# A Minibinder Against a Streptomyces HNH Endonuclease

The target, an HNH endonuclease family protein from an unclassified Streptomyces, possibly one domain of it: MTGYSREKFTHWIGQGDSCDTCEVVLERAGKDVKRDAACKAVSGTWVSVYDGVTVTDAAKLDIDHMVPLANAWRPGTGSWTAERRKEFANDLTRPQLLAVSAATNRAKGDQGPEDWQPPAKGCRCTYATAWTNVKSTYQLTVTEAEKKKLTEMLETCS

The starting binder, 65 residues long: HPDDPFGPDPDDYEARHQLYLFKQILKKLIDNGENLVEFLKNLDDDGLKLLKKFLKKMLEKLPIP

A model of the two together, with the target as the first chain:
Amino acid sequence: MTGYSREKFTHWIGQGDSCDTCEVVLERAGKDVKRDAACKAVSGTWVSVYDGVTVTDAAKLDIDHMVPLANAWRPGTGSWTAERRKEFANDLTRPQLLAVSAATNRAKGDQGPEDWQPPAKGCRCTYATAWTNVKSTYQLTVTEAEKKKLTEMLETCS
Amino acid sequence: HPDDPFGPDPDDYEARHQLYLFKQILKKLIDNGENLVEFLKNLDDDGLKLLKKFLKKMLEKLPIP
């Protein structure tokens, strides 16, 4: 992981209306979300898709990068411009940013699908779809083990 | 069409039509990224088959390190 640091992926950037990327994702991912004047979520209901847990305390959520920043460094983001890494880290249009329980996100860490799969089996189609979409959008490399596991999880989309 | 690296043979009209339908599904997937579970639940069986087929092709064409 030579040269990698989270700071190489500038986040969370301003997205308008005094909100940053993280705050935008929290608001759109939850139900009945209320925010203060600084866009901080102060109430709401979220379902963490990785484990199916309902969370009502935003402090128990993380905004997860579907393809983790550290995982993406090896397949080529290290050679990108800082601007492109910023785009990857703050992408609101691709399925890169999810609100999930902090506990399950920490279990995922920077692991790929060959080493970690969401514990909620109903999420595996979604997870494989999102991972494949992000990697294809940004033309990141995938290992053979990664491809095999993603293909297996895509079969759950029926 | 001919510039699509994942595209079918330009003379294969049915394959080109399936690719067009899939691109519509993919656009909706992007537009609903934050609610991907609900988006996938709302696809019919034909949509899920197309999504699966295209995602497998995308995986096959991604570079290996």

The site ran from target loop residues R94 and P95, across a helical face bearing T126, T129, T132 and L154, to a loop around V142. The binder met it with three helices, a connecting loop and its C-terminal tail. Every structure and effect on binding described here came from computation, not experiment. Each variant was compared with its parent, the best design up to that point.

## Helices 1 and 2 and the N-terminal loop

With L26D, binding was predicted to be far better. In binder helix 1, the leucine had only grazed target N133, whereas the aspartate formed a salt bridge with target R94. Elsewhere, binder K52 gained a hydrogen bond to the backbone of target C157, while binder L48 left C157 and K52 left target L154. Pairing the arginine with an opposite charge probably drove the gain. This variant became the parent.

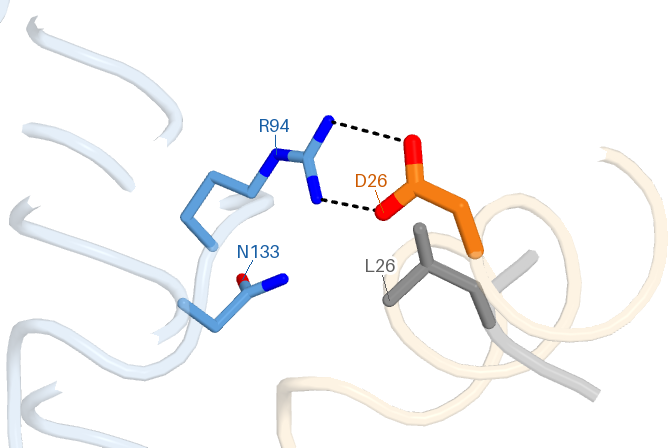
L26D near target R94 and N133, with the old side chain in gray, the new one in orange and target residues in blue. In every panel, a dashed line is a polar contact in that particular model; some don't hold up in repeat predictions, and the text doesn't count them.

For L40A, the forecast was much weaker binding. The leucine, in binder helix 2, had rested against target C125 and T126, and without it no reliable bound arrangement emerged. Alanine was presumably too short to cover that surface, and the leucine stayed.

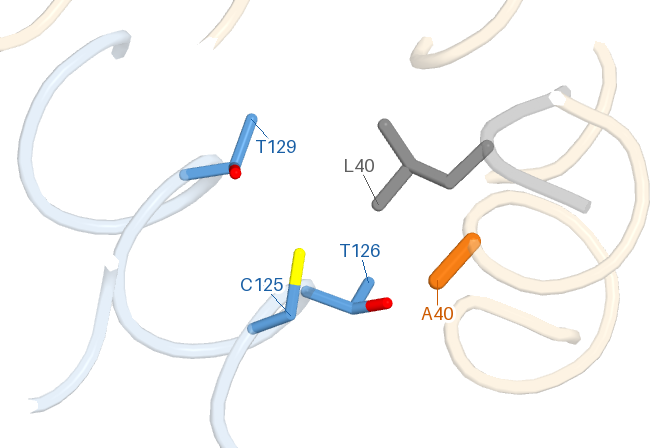
L40A beside target C125, T126 and T129.

Given P5S, the binder's hold was expected to stay about the same. Neither residue made lasting contact with the target from the binder's N-terminal loop, which probably explained the indifference. The mutation was not kept.

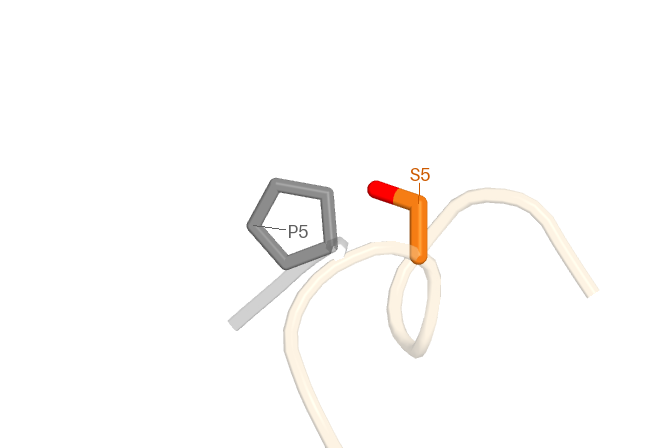
P5S, with no target residue close enough to be drawn.

## Helix 3 and the loop after helix 1

In the L59Y variant, predicted binding fell far below the parent's. The leucine, in binder helix 3, had nestled against target T132 and L150, with a backbone hydrogen bond to target K147. Tyrosine yielded no dependable model of the complex, suggesting that its ring or its hydroxyl fitted poorly there. It was discarded.

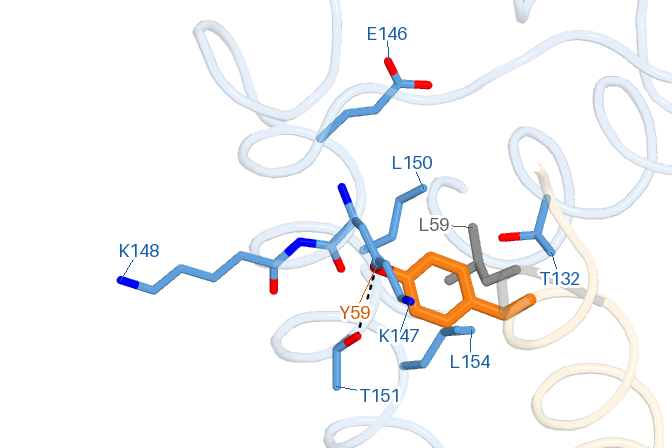
L59Y among target T132, K147, L150 and L154.

With L59F in place, the binder again appeared, by computation, to fall far short of the parent. The leucine's fit against target T132 and L150 gave way to an uncertain placement of the whole binder. Phenylalanine is hydrophobic and has no hydroxyl, so the broad, rigid ring seemed the shared problem. L59 was retained.

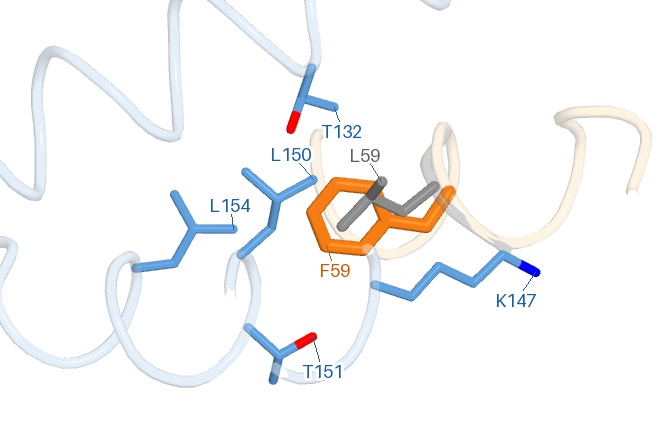
L59F among target T132, K147, L150 and L154.

When G33P was made, binding was predicted to be poorer. The glycine, in the loop between binder helices 1 and 2, had brushed target T93 and P95. Proline sat more fully against P95, while binder E34 reached target A29 and binder L48 regained target C157. These added contacts did not explain the decline, though proline may have strained a turn that suited flexible glycine. The parent stood.

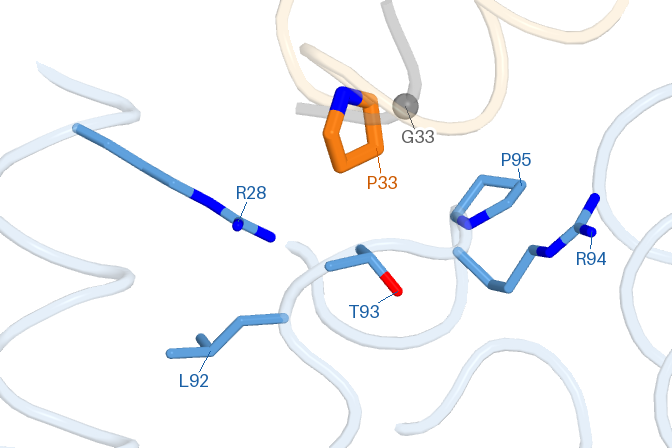
G33P near target T93, R94 and P95.

## The leucine face of helices 2 and 3

For L40F, M58I and L59D together, the computed result was much worse binding. In the parent, binder L40 had covered target C125 and T126, M58 had lain against target S136, and L59 had met target T132 and L150. The variant could not be placed with confidence and was dropped. Burying aspartate beside a leucine would be costly, but no single mutation could be blamed.

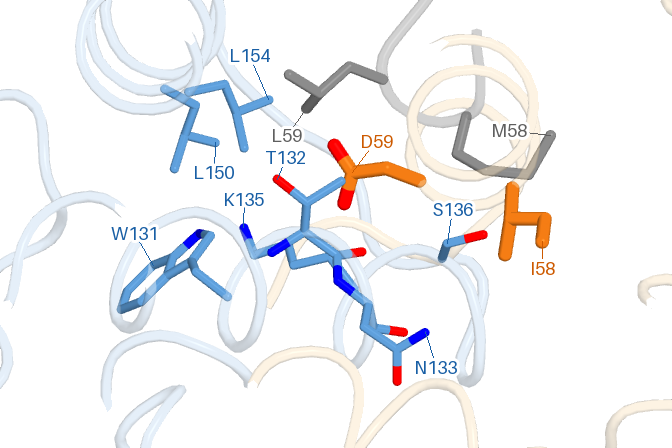
L59D and M58I laid onto the parent's pose, near target T132, S136 and L150.

With L40T, L59W and I64W present, the binder's grip was expected to loosen greatly. Besides replacing the same two leucines, this variant enlarged a tail residue that had lightly touched target T141, V142, E144 and K147. No trustworthy complex resulted, and it was set aside. Tryptophan at 59 fitted the pattern of the other aromatics, although its effect was not isolated.

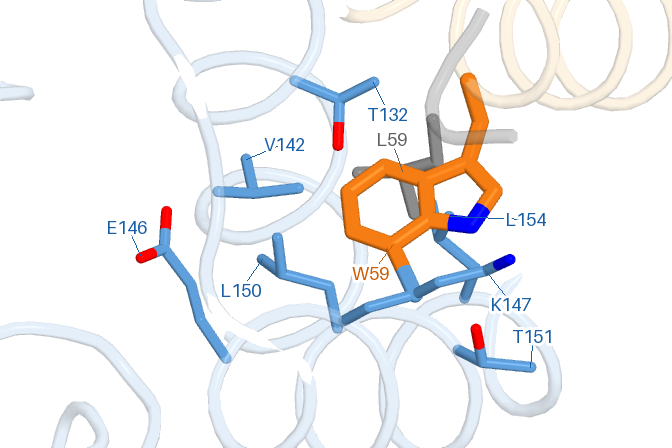
L59W among target T132, V142, K147 and L150.

Once L55R was introduced, predicted binding dropped steeply. This helix 3 leucine had lain across target T129, T132 and L154, and arginine left the binding mode unresolved. A charged group probably could not make up for the water it would shed on this uncharged patch. The leucine remained.

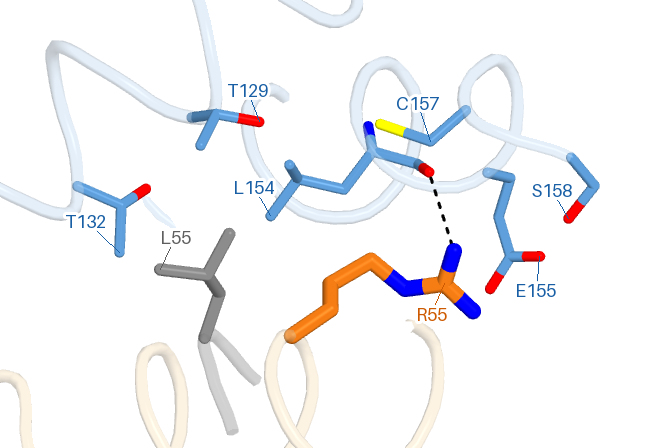
L55R near target T129, T132 and L154.

## The rim of the interface

With E34H, the binder was modelled as outbinding the parent. Both the glutamate and the histidine leaned on target R28 from the binder's connecting loop, so the contacts did not explain the gain. The glutamate had formed no salt bridge there, and a flat imidazole may have lain better against the arginine. E34H was carried forward.

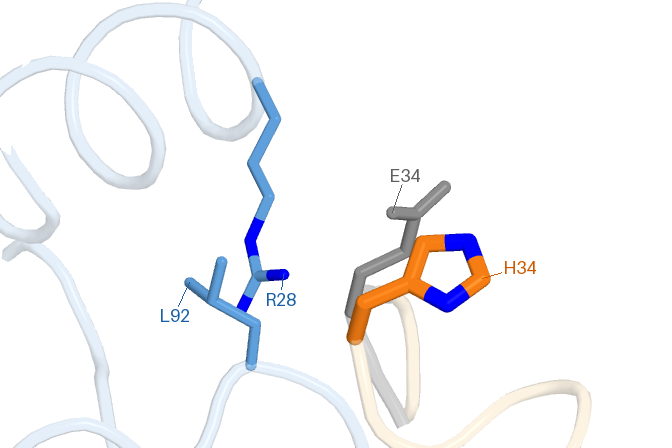
E34H beside target R28 and L92.

When V37H, M58Q and I64L were combined, binding was predicted to improve. In binder helix 2, valine had just reached target V49 and T126, whereas histidine settled against both and hydrogen-bonded to T126. In helix 3, glutamine kept methionine's contact with target S136 and added a hydrogen bond to it. Binder residue 64 shifted from target E144 and K147 to T143 and E144, and binder L51 gained contact with target T129. Polar partners for the target's hydroxyls plausibly helped, but the credit could not be divided. All three mutations entered the parent.

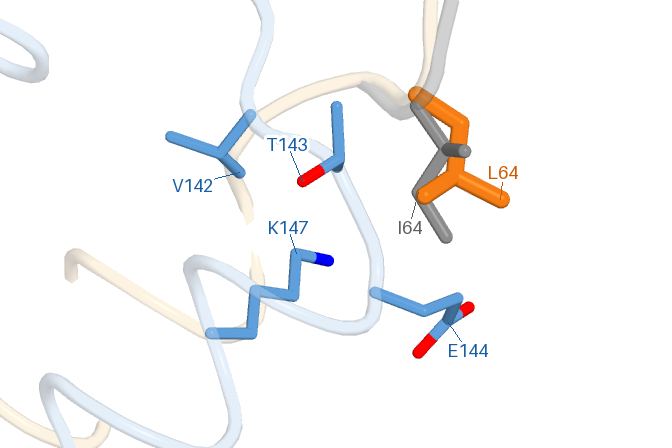
I64L near target V142, T143, E144 and K147.

## The C-terminal tail

For L62N, P63D and L64K, the outlook was far weaker predicted binding. Binder L62 had fitted among target K135, S136, Q139 and V142, with a backbone hydrogen bond to K147. Binder P63 had rested on target T141 and paired backbone to backbone with V142, while L64 had met target T143 and E144. The more polar tail gave no credible complex and was not adopted. Lost nonpolar contact and a less rigid backbone were both possible causes.

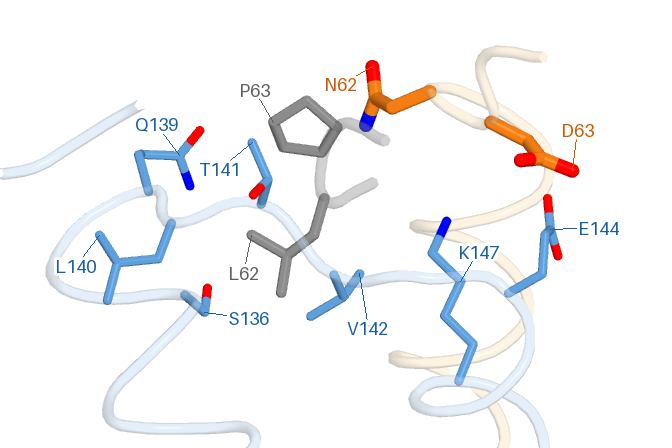
L62N and P63D laid onto the parent's pose, near target S136, Q139, T141 and V142.

With P65V, the binder's hold was expected to remain much as it was. The terminal proline had touched target T141, V142 and T143. Valine gave up T141 but made a backbone hydrogen bond with V142, perhaps using the amide hydrogen that proline lacks. Binder L64 moved from T143 to V142, and binder L62 lost its bond to target K147. Gains and losses apparently cancelled, and proline stayed.

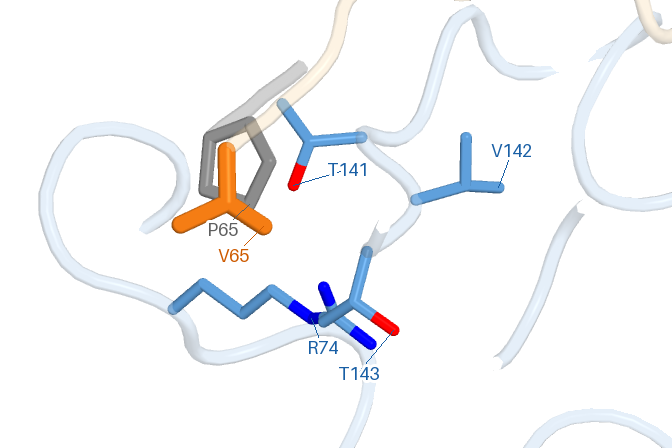
P65V near target R74, T141, V142 and T143.

In the L64D variant, computed binding stayed level with the parent. The leucine's contacts with target T143 and E144 were exchanged for a salt bridge with target K147, but the aspartate also sat close to the like-charged E144. Repulsion probably offset attraction, and the mutation was not kept.

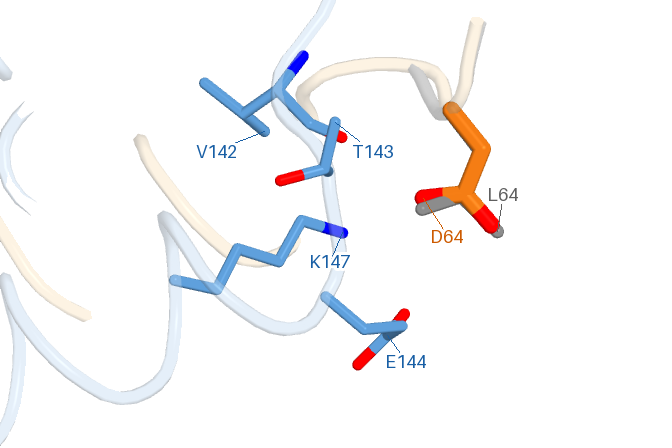
L64D near target T143, E144 and K147.

## The loops and the helical face

With F6V, L36I and P65Q in place, the binder was predicted to roughly match the parent. Binder position 6 had no steady target contact before or after. In helix 2, L36 had spanned target P95, T126, T129 and A130, whereas isoleucine kept only P95. Glutamine at 65 retained target T143 and hydrogen-bonded to target R74 and the V142 backbone. Binder L51, L62 and L64 lost their links to target T129, K147 and T143, respectively. The level outcome may have hidden opposing effects, and the parent was unchanged.

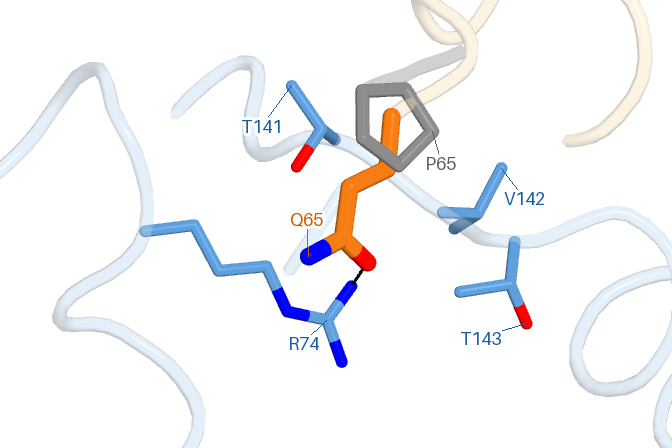
P65Q near target R74, T141, V142 and T143.

When L36Y, L40M and L55Y were made together, binding was predicted to be poorer. Tyrosine at 36 kept target P95, T126 and A130 and hydrogen-bonded to T129. Methionine at 40 kept target T126 and T129 but lost C125. Tyrosine at 55 preserved the leucine's contacts and added a hydrogen bond to target N133, while binder L51 lost target T129. The new bonds apparently did not repay the altered packing, though no one mutation could be singled out. The variant was not adopted.

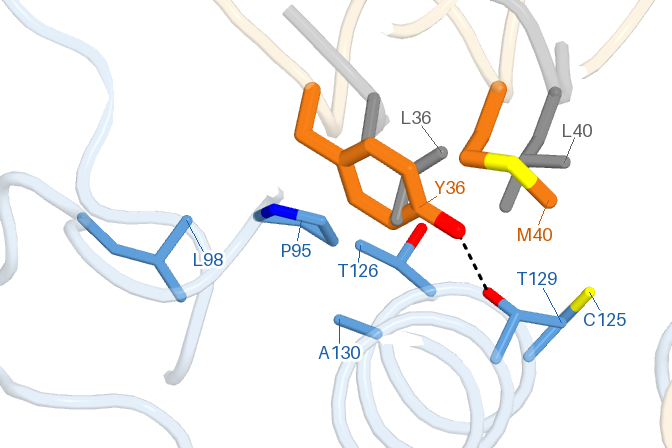
L36Y and L40M near target P95, C125, T126, T129 and A130.

## The whole interface

The best design carried L26D, E34H, V37H, M58Q and I64L. Its modelled interface was confident, and its predicted binding was far better than that of the starting binder.

Its sequence: HPDDPFGPDPDDYEARHQLYLFKQIDKKLIDNGHNLHEFLKNLDDDGLKLLKKFLKKQLEKLPLP

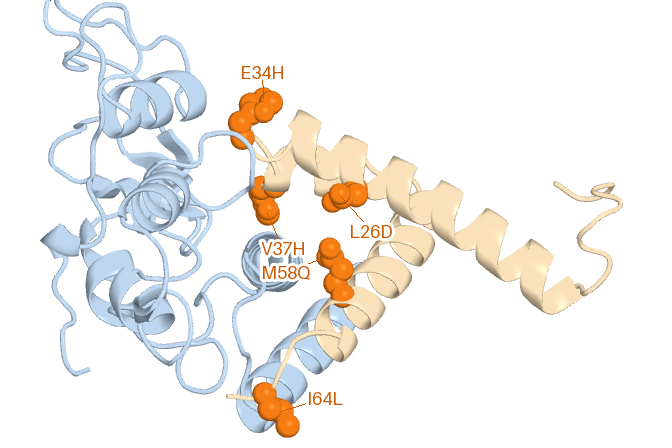
The final complex, with the target in pale blue, the binder in pale orange and side chains that differ from the start as orange spheres.

The predictions favored a leucine core with polar partners around it. Binder L40, L55 and L59 carried the center, covering target C125, T126, T129, T132, L150 and L154, with binder L36 alongside. At the rim, they favored aspartate at 26 facing target R94 and histidine at 34 against target R28. Histidine at 37 and glutamine at 58, bonded to target T126 and S136, were supported only jointly with I64L. In the tail, they favored keeping L62 and P63 along the target's V142 loop, while positions 64 and 65 tolerated some change, as did the distant position 5.

The predictions argued against alanine at 40, arginine at 55, aromatic rings at 59, proline at 33, and making positions 62 to 64 polar all at once. Extra hydrogen bonds or salt bridges brought no predicted gain when they came with lost packing or a nearby like charge.